Mutating a minibinder against an ABM domain-containing protein

The starting design was a 66-residue minibinder with three helices and a loop at its C-terminal end. Its target was an ABM domain-containing protein from Actinomycetes, and the calculation could not place it on that protein with any confidence. All structures here were modeled, and every effect on binding is a prediction drawn from them, not a measurement.

Target sequence: MSMHETTTLLFRNTMRITDGHMAGFRAAVARAVAFAERHGPQLMVQTFVDEERMLAHSFQLYRDSDAVRAHWRLADPYIREVMEHCRVECFEVFGEPDADVVAGVRSALGDQCVPAFSPRVAGFVRFATAPGA

Starting binder sequence: SLSKKEDELIDKLADIFYPLYEKLKENPEGFSEFMSFLFDNLSAEMLEELFKKVRKKYGPIYFPLF

Here is the predicted structure of the unmutated complex.
């Protein structure tokens, strides 16, 4: 088994932005991403918008299920603020999450949408290294 | 499935959870401690039932599971 890349989890959250809320959504996302960068366990958080369709896509990369649980223990007040401007339309988990992570995702979504889980076929994660090492 | 005692415990935990969630900005440490307690002590089935009860009693929640 690959020692690093086989444990990573990628979450994709597709959000329907409420009509008239694009500016509020963008501002709330900026604050949420800044908080995650300072305090969150994610290796990557990227949020993109399709203004014509009023959709957003958030990608979150976790090292493993422990990192997901660490995020869930983190008091993150900015997720509620983001959700004031949108609703979840589709939620996707890529990789092989622990059973309690699967349960947590389902629990968090409730009846909003049914999450999709897609196991890994292949992959890698590359991080910058110091030059000339 | 949950026993009657487990269901009663989860009812109590839901009533502890919601005030912490509602006042997350005011007491982030209390929320984090309670979440740690839940993950350390509840099975996956109990956690699912807990959040189902919270949503039923108090309405939708948007905590950092996303």
């Amino acid at each position: 088994m690959s020692m690093h890349e086989t444990t990573t989890l990628l979450f994709r959250n597709t959000m329907r932005i409420t009509d008239g809320h694009m500016a509020g959504f963008r501002a709330a996302v900026a604050r949420a991403v800044a908080f995650a960068e300072r305090h969150g366990p994610q290796l990557m958080v990227q949020t993109f918008v399709d203004e014509e369709r009023m959709l957003a896509h958030s990608f979150q990369l976790y090292r493993d299920s422990d990192a997901v649980r660490a995020h869930w223990r983190l008091a993150d007040p900015y997720i509620r603020e983001v959700m004031e401007h949108c609703r979840v339309e589709c939620f996707e988990v890529f990789g092989e999450p622990d059973a309690d992570v699967v349960a947590g995702v389902r629990s968090a979504l409730g009846d909003q949408c049914v999450p999709a889980f897609s196991p890994r076929v292949a992959g890698f994660v590359r991080f910058a290294t110091a030059p000339g090492a | 499935s949950l026993s009657k005692k487990e269901d009663e415990l989860i009812d109590k935990l839901a009533d502890i959870f919601y005030p912490l969630y509602e006042k997350l900005k005011e007491n982030p440490e209390g929320f984090s401690e309670f979440m740690s307690f839940l993950f350390d002590n509840l099975s996956a089935e109990m956690l699912e039932e807990l959040f189902k009860k919270v949503r039923k009693k108090y309405g939708p929640i948007y905590f950092p599971l996303f």

Each mutant was made from, and compared with, the best design so far, called the working design. The first carried L65I, and the calculation was essentially indifferent to it. The mutation moved the branch point of a hydrophobic side chain in the binder's terminal loop. Neither version had a reliable position on the target, and leucine was kept.

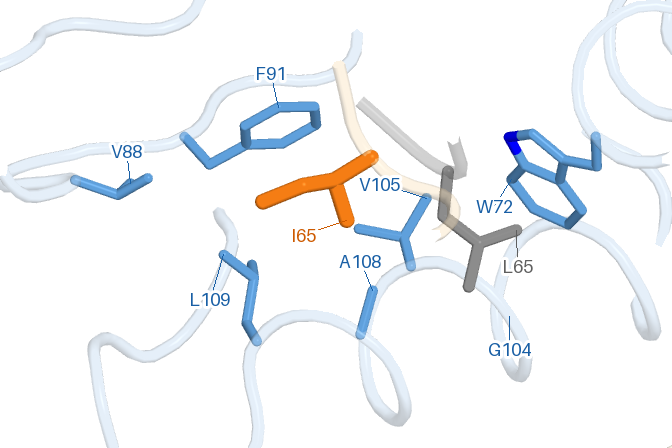
L65I near target Trp72, Phe91, Ala108 and Leu109, with the old side chain gray, the new one orange and target residues blue. Only one of the repeated predictions is pictured each time, with dashes for its possible hydrogen bonds; a bond that most other predictions lack is treated as absent in the text.

S36L with F51Y was disfavored by the calculation. A small polar residue in binder helix 2 became hydrophobic, and an aromatic ring in helix 3 gained a hydroxyl. The binder's placement remained uncertain, so no contacts could explain the decline.

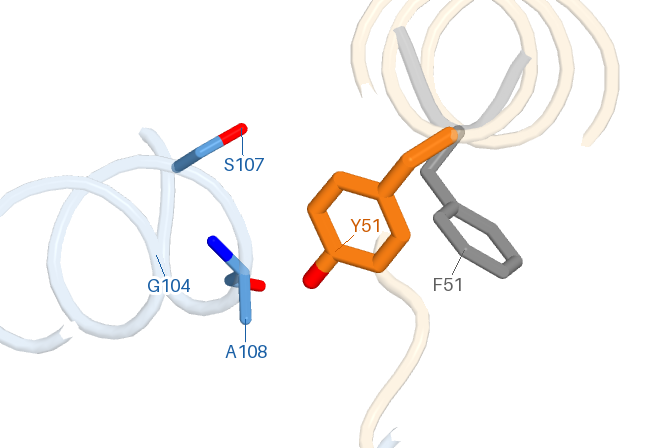
F51Y near target Gly104, Ser107 and Ala108, with the old binder laid onto the new pose.

The mutant combining S36T, E48Y and F63Q was also disfavored. It put a beta-branched residue in helix 2, exchanged a charge for a ring in helix 3 and made the terminal loop more polar. No dependable binding mode emerged, and the three effects could not be separated.

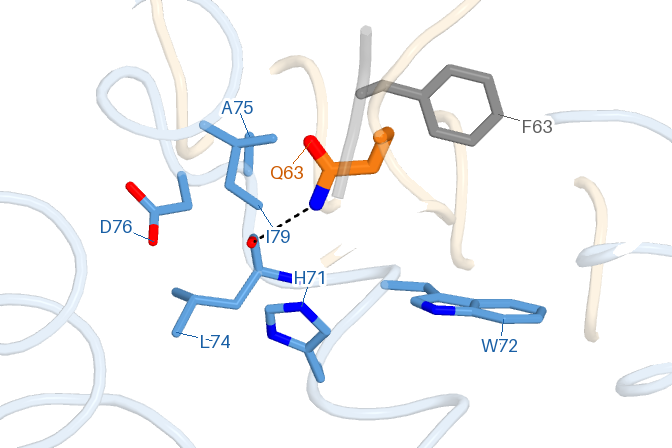
F63Q with target His71, Trp72, Leu74 and Ile79.

The calculation disfavored Y21G with Y62F. Glycine may have loosened helix 1, while the second mutation removed a hydroxyl from the terminal loop, but there was no trustworthy interface against which to check either change.

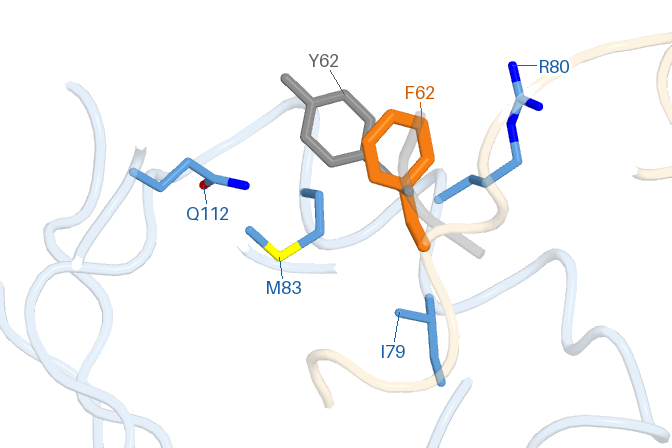
Y62F with target Ile79, Arg80, Met83 and Gln112.

Pairing F31E with L65I was disfavored, and the binder still lacked a defined site. Because L65I alone had made little difference, the likelier cause was the replacement of a hydrophobic ring in helix 2 with a negative charge. The starting sequence remained the working design.

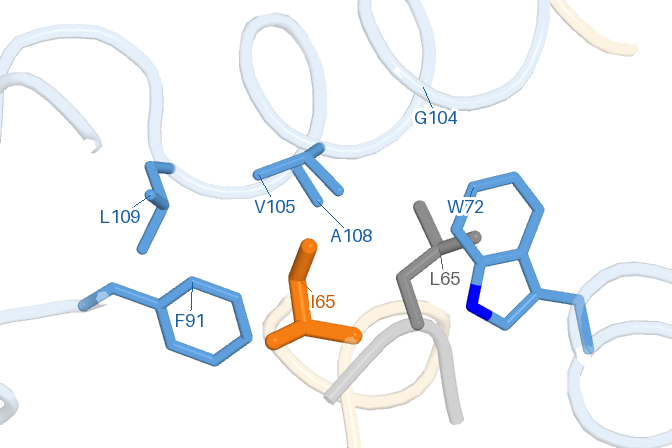
L65I in the double mutant, with target Trp72, Phe91, Val105 and Leu109.

L24P was strongly favored by the calculation and became the working design. The binder now took up a definite position, with its Pro24, in the loop after helix 1, resting against target Ala75 and Pro77. Replacing leucine with a residue suited to turns may have helped the chain bend between helices in a way that fitted the target.

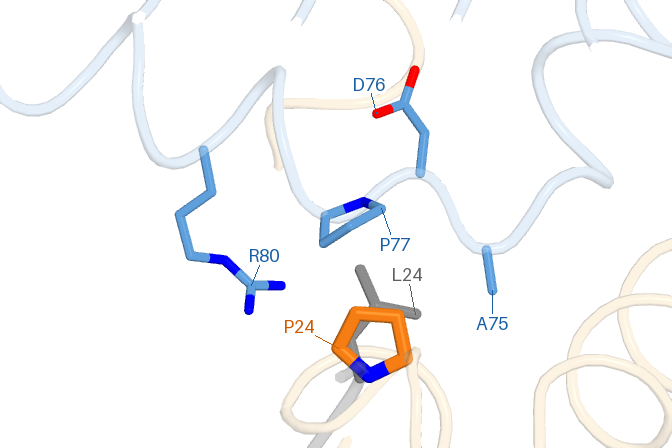
L24P with target Ala75, Asp76, Pro77 and Arg80.

On this background, A44V with F51Q was strongly disfavored. In binder helix 3, Ala44 had lain against target Ala99 and Phe51 against target Ser107, but the mutant could no longer be placed reliably. Valine is bulkier than alanine and less suited to a helix, and glutamine lacks a broad aromatic face, so either might have unsettled this part of the interface.

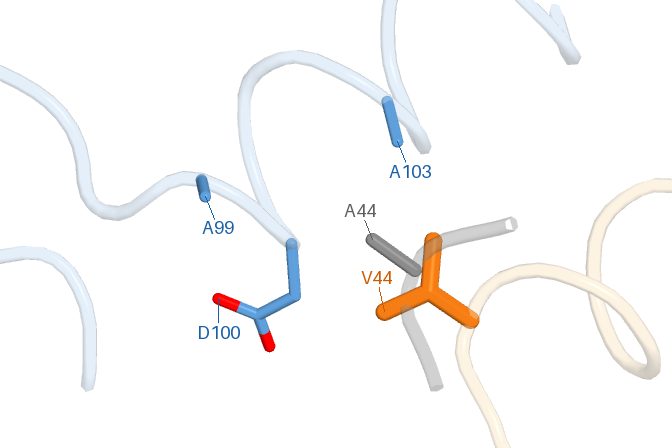
A44V with target Ala99, Asp100 and Ala103.

The single mutation F63M was strongly disfavored. Binder Phe63, in the terminal loop, had packed against target Trp72, whereas methionine met target Ala108 instead. Binder Pro24 gained contact with target Asp76, but binder Leu47 and Pro64 parted from target Asp100 and Gly104, respectively. The pairing of aromatic rings probably held the loop in a way that a flexible side chain could not.

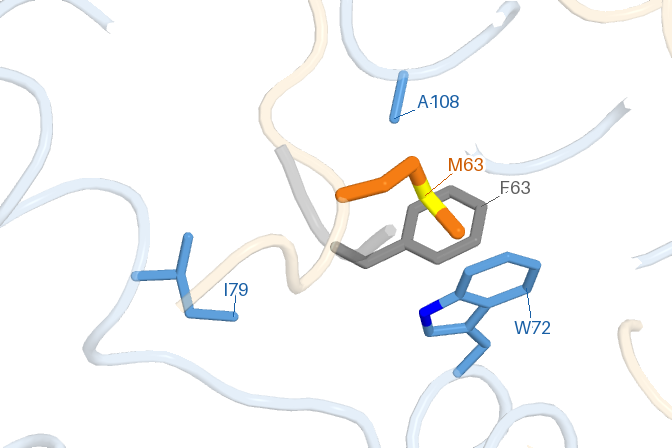
F63M with target Trp72, Ile79 and Ala108.

P64A with L65F was disfavored by a wide margin. Binder Pro64 had touched target Trp72, Gly104 and Ala108, of which alanine kept only Trp72. At binder position 65, phenylalanine retained target Ala108 and Leu109 but traded Phe91 for Met83 and Val88. Binder Phe39 also lost target Arg73. A looser backbone, a larger side chain or both may have reseated the terminal loop.

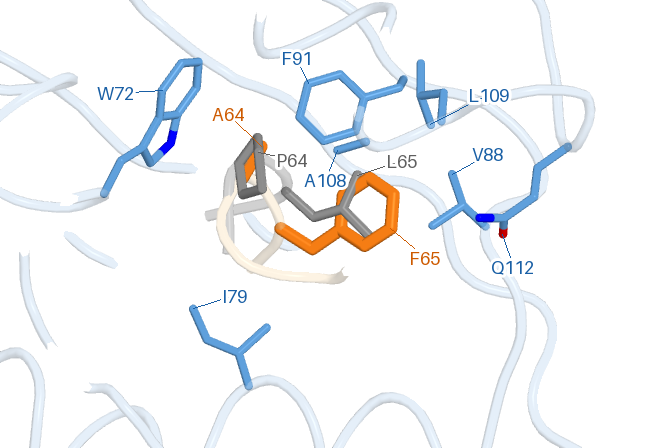
P64A and L65F with target Trp72, Val88, Phe91, Ala108 and Leu109.

The combination of E22Y, P28K and F39M was strongly disfavored. Binder Glu22 had made a backbone hydrogen bond to target Arg80, binder Pro28 had grazed target Ala75, and binder Phe39 had lain across target Arg69, Trp72 and Arg73. The mutant had no convincing placement. Loss of the well-packed ring was a plausible cause, though it was not tested alone.

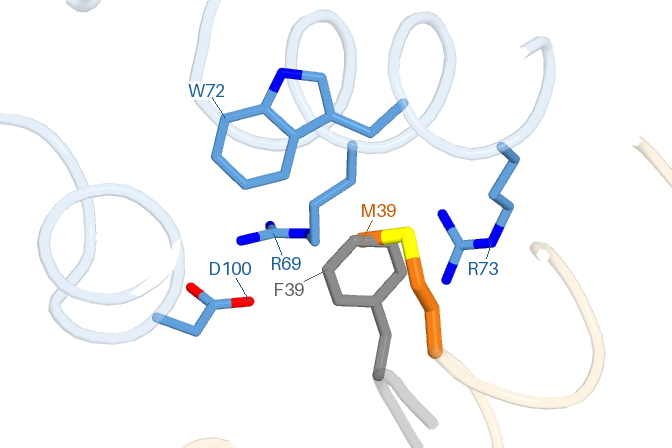
F39M with target Arg69, Trp72, Arg73 and Asp100.

The calculation favored F51W with I61F, and both joined L24P in the working design. Binder Trp51 rested on target Ser107, as phenylalanine had. Binder Ile61 had only brushed target Ala108, while Phe61 packed against both Ser107 and Ala108. Along binder helix 3, Ala44 gained target Asp100 and Glu48 gained target Ala103. The small side chains of this target helix probably left room for broad rings to lie close, although the benefit could be assigned only to the pair.

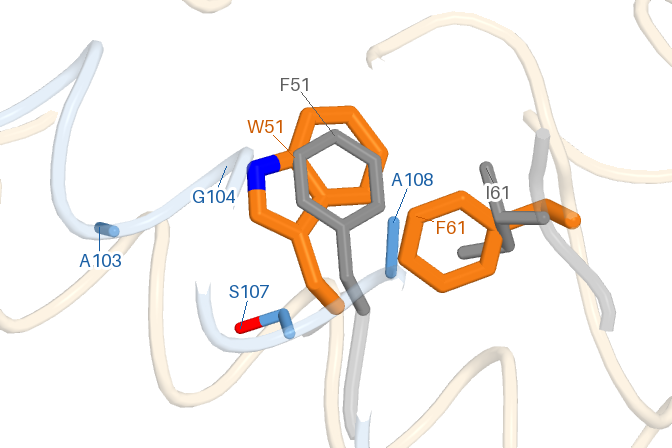
F51W and I61F with target Ala103, Gly104, Ser107 and Ala108.

A mutant carrying K25E, A44S and F66M was strongly disfavored. Binder Phe66 had nestled among target Val29, Ala32, Val33, Ile79 and Val82, with a backbone hydrogen bond to Gln60. Methionine lay instead against target His71, Trp72 and Ile79. Binder Ser44 kept alanine's contacts, but binder positions 24 and 25 both lost target Pro77, and binder Phe61 left target Ser107 and Ala108. Withdrawal from the hydrophobic pocket may have been costly, as may the charge reversal at position 25.

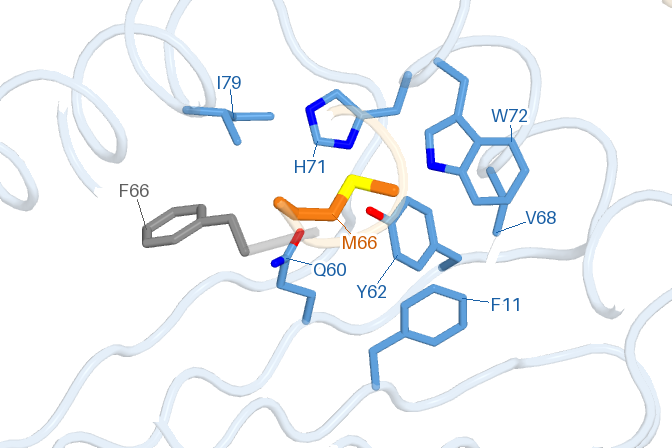
F66M with target Gln60, His71, Trp72 and Ile79.

M35R, E48D and F66L together were heavily disfavored. Binder Met35 had packed against target Trp72 and Arg73, binder Glu48 against target Ala103, and binder Phe66 in its pocket, whereas the mutant's position was uncertain. A positive charge near target Arg73, a shorter side chain in helix 3 and a smaller pocket residue could each have contributed.

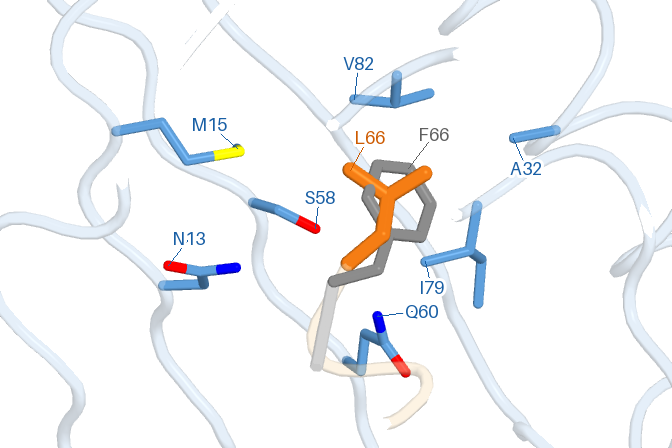
F66L with target Met15, Ala32, Gln60, Ile79 and Val82.

The mutant with L2F, E22D and F31Y was favored, and all three mutations entered the working design. Binder Asp22 kept the backbone hydrogen bond to target Arg80 and added a salt bridge with it. Binder Tyr31 preserved the ring's packing against target Arg73, Leu74 and Ala75 and added a hydrogen bond to the backbone of Trp72. Binder Arg55 also gained a hydrogen bond to the backbone of target Ala108, while binder position 2 made no lasting contact before or after. The gain plausibly came from adding polar bonds without giving up packing, but no mutation was isolated.

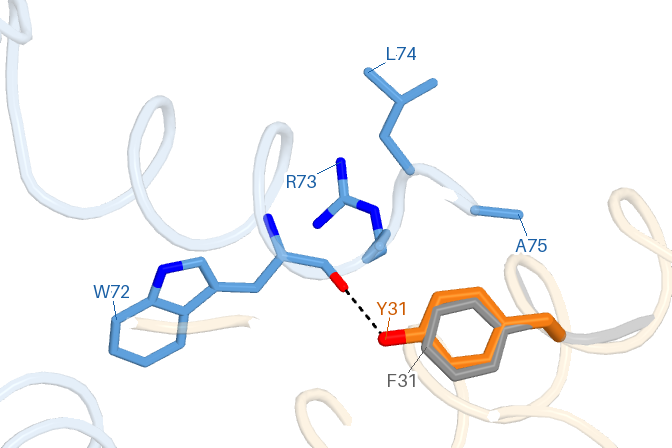
F31Y with target Trp72, Arg73, Leu74 and Ala75.

P24G was neither favored nor disfavored, so proline stayed. Glycine only skimmed target Ala75 and no longer met Pro77, and binder Asp22 lost its backbone hydrogen bond to target Arg80. That these losses mattered so little suggested that the earlier gain from L24P owed more to removing leucine or permitting a turn, which glycine also does, than to proline's own contacts.

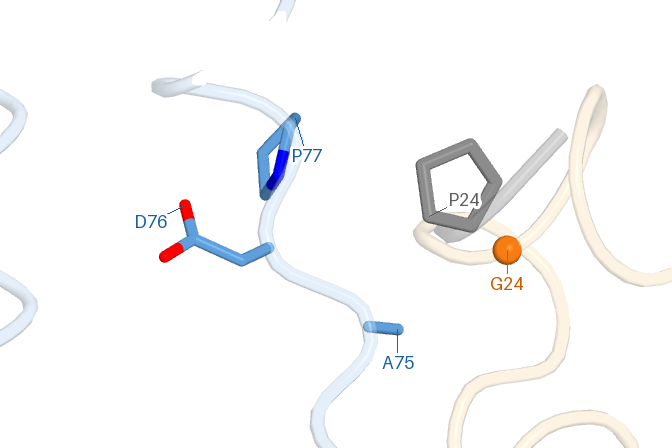
P24G with target Ala75, Asp76 and Pro77.

F61W was strongly disfavored by the calculation. Tryptophan still packed against target Ser107 and Ala108, but binder Tyr62 lost target Arg80 and binder Pro64 lost target Gly104. The larger ring apparently kept its own place at the expense of its neighbors in the loop.

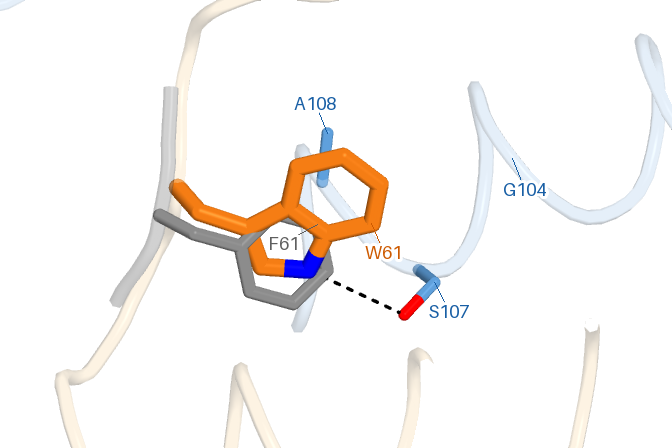
F61W with target Gly104, Ser107 and Ala108.

R55E with F63L was disfavored by a large margin. Binder Arg55 had hydrogen-bonded to the backbone of target Ser107 and Ala108 and touched Gly110. Glutamate lay against Ser107 and Gly110 without those bonds and brought its negative charge close to target Asp111. Binder Leu63 still met target Trp72, but binder Pro64 lost target Gly104, and binder Phe66 lost target Val29 and Val33. Lost hydrogen bonds, repulsion and a shifted loop could all have played a part.

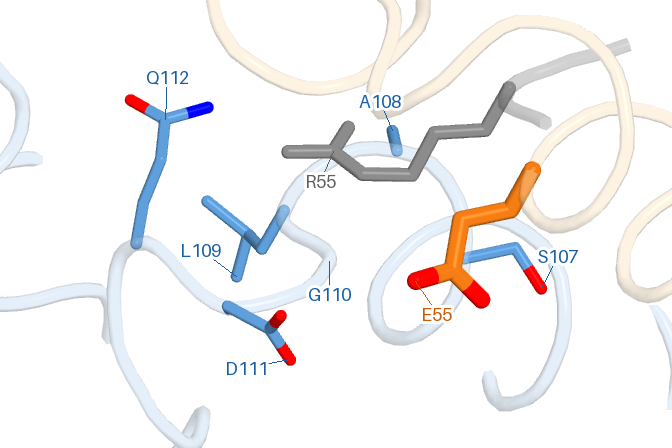
R55E with target Ser107, Ala108, Gly110 and Asp111.

The best design overall carried L2F, E22D, L24P, F31Y, F51W and I61F. The calculation strongly favored it over the start and predicted its interface with confidence.

Final binder sequence: SFSKKEDELIDKLADIFYPLYDKPKENPEGYSEFMSFLFDNLSAEMLEELWKKVRKKYGPFYFPLF

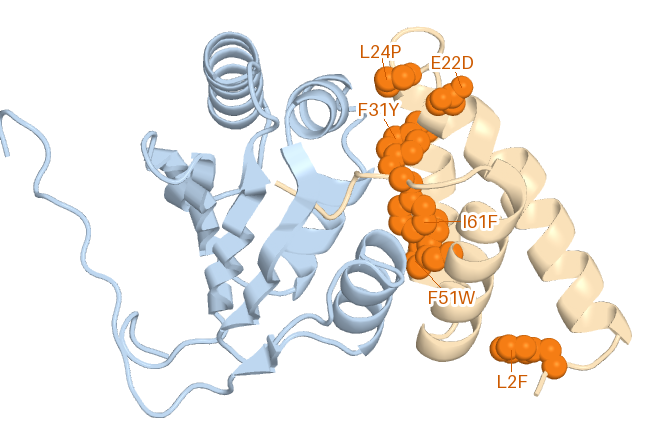
The whole final complex, with the target pale blue, the binder pale orange and side chains that differ from the start as orange spheres.

Against this target, the predictions favored a hydrophobic terminal loop of closely matched shape. Binder Phe66 filled the pocket formed by target Met15, Val29, Ala32, Val33, Ile79 and Val82. Binder Leu65 met target Phe91, Ala108 and Leu109, binder Phe63 and Pro64 lay against target Trp72, and binder Tyr62 covered target Arg80 and Met83. Single mutations gave the clearest evidence, favoring phenylalanine over methionine at position 63 and over tryptophan at 61.

Around that loop, the predictions favored rings at binder positions 51 and 61 over the target's Ser107 and Ala108 patch, with a positive hydrogen-bond donor at 55 reaching the backbone there. Target Trp72 and Arg73 were met by binder Tyr31, Met35 and Phe39, with binder Ser36 hydrogen-bonding to Arg73, and target Arg80 was paired with a short acidic side chain at binder position 22. At position 24, a turn-forming residue was preferred, with proline and glycine about equal.

The changes the predictions advised against, mostly on the evidence of combined mutations, were removing the rings at binder positions 31, 39, 51, 63 or 66, reshaping positions 64 and 65, and placing like charges beside target Arg73 or Asp111.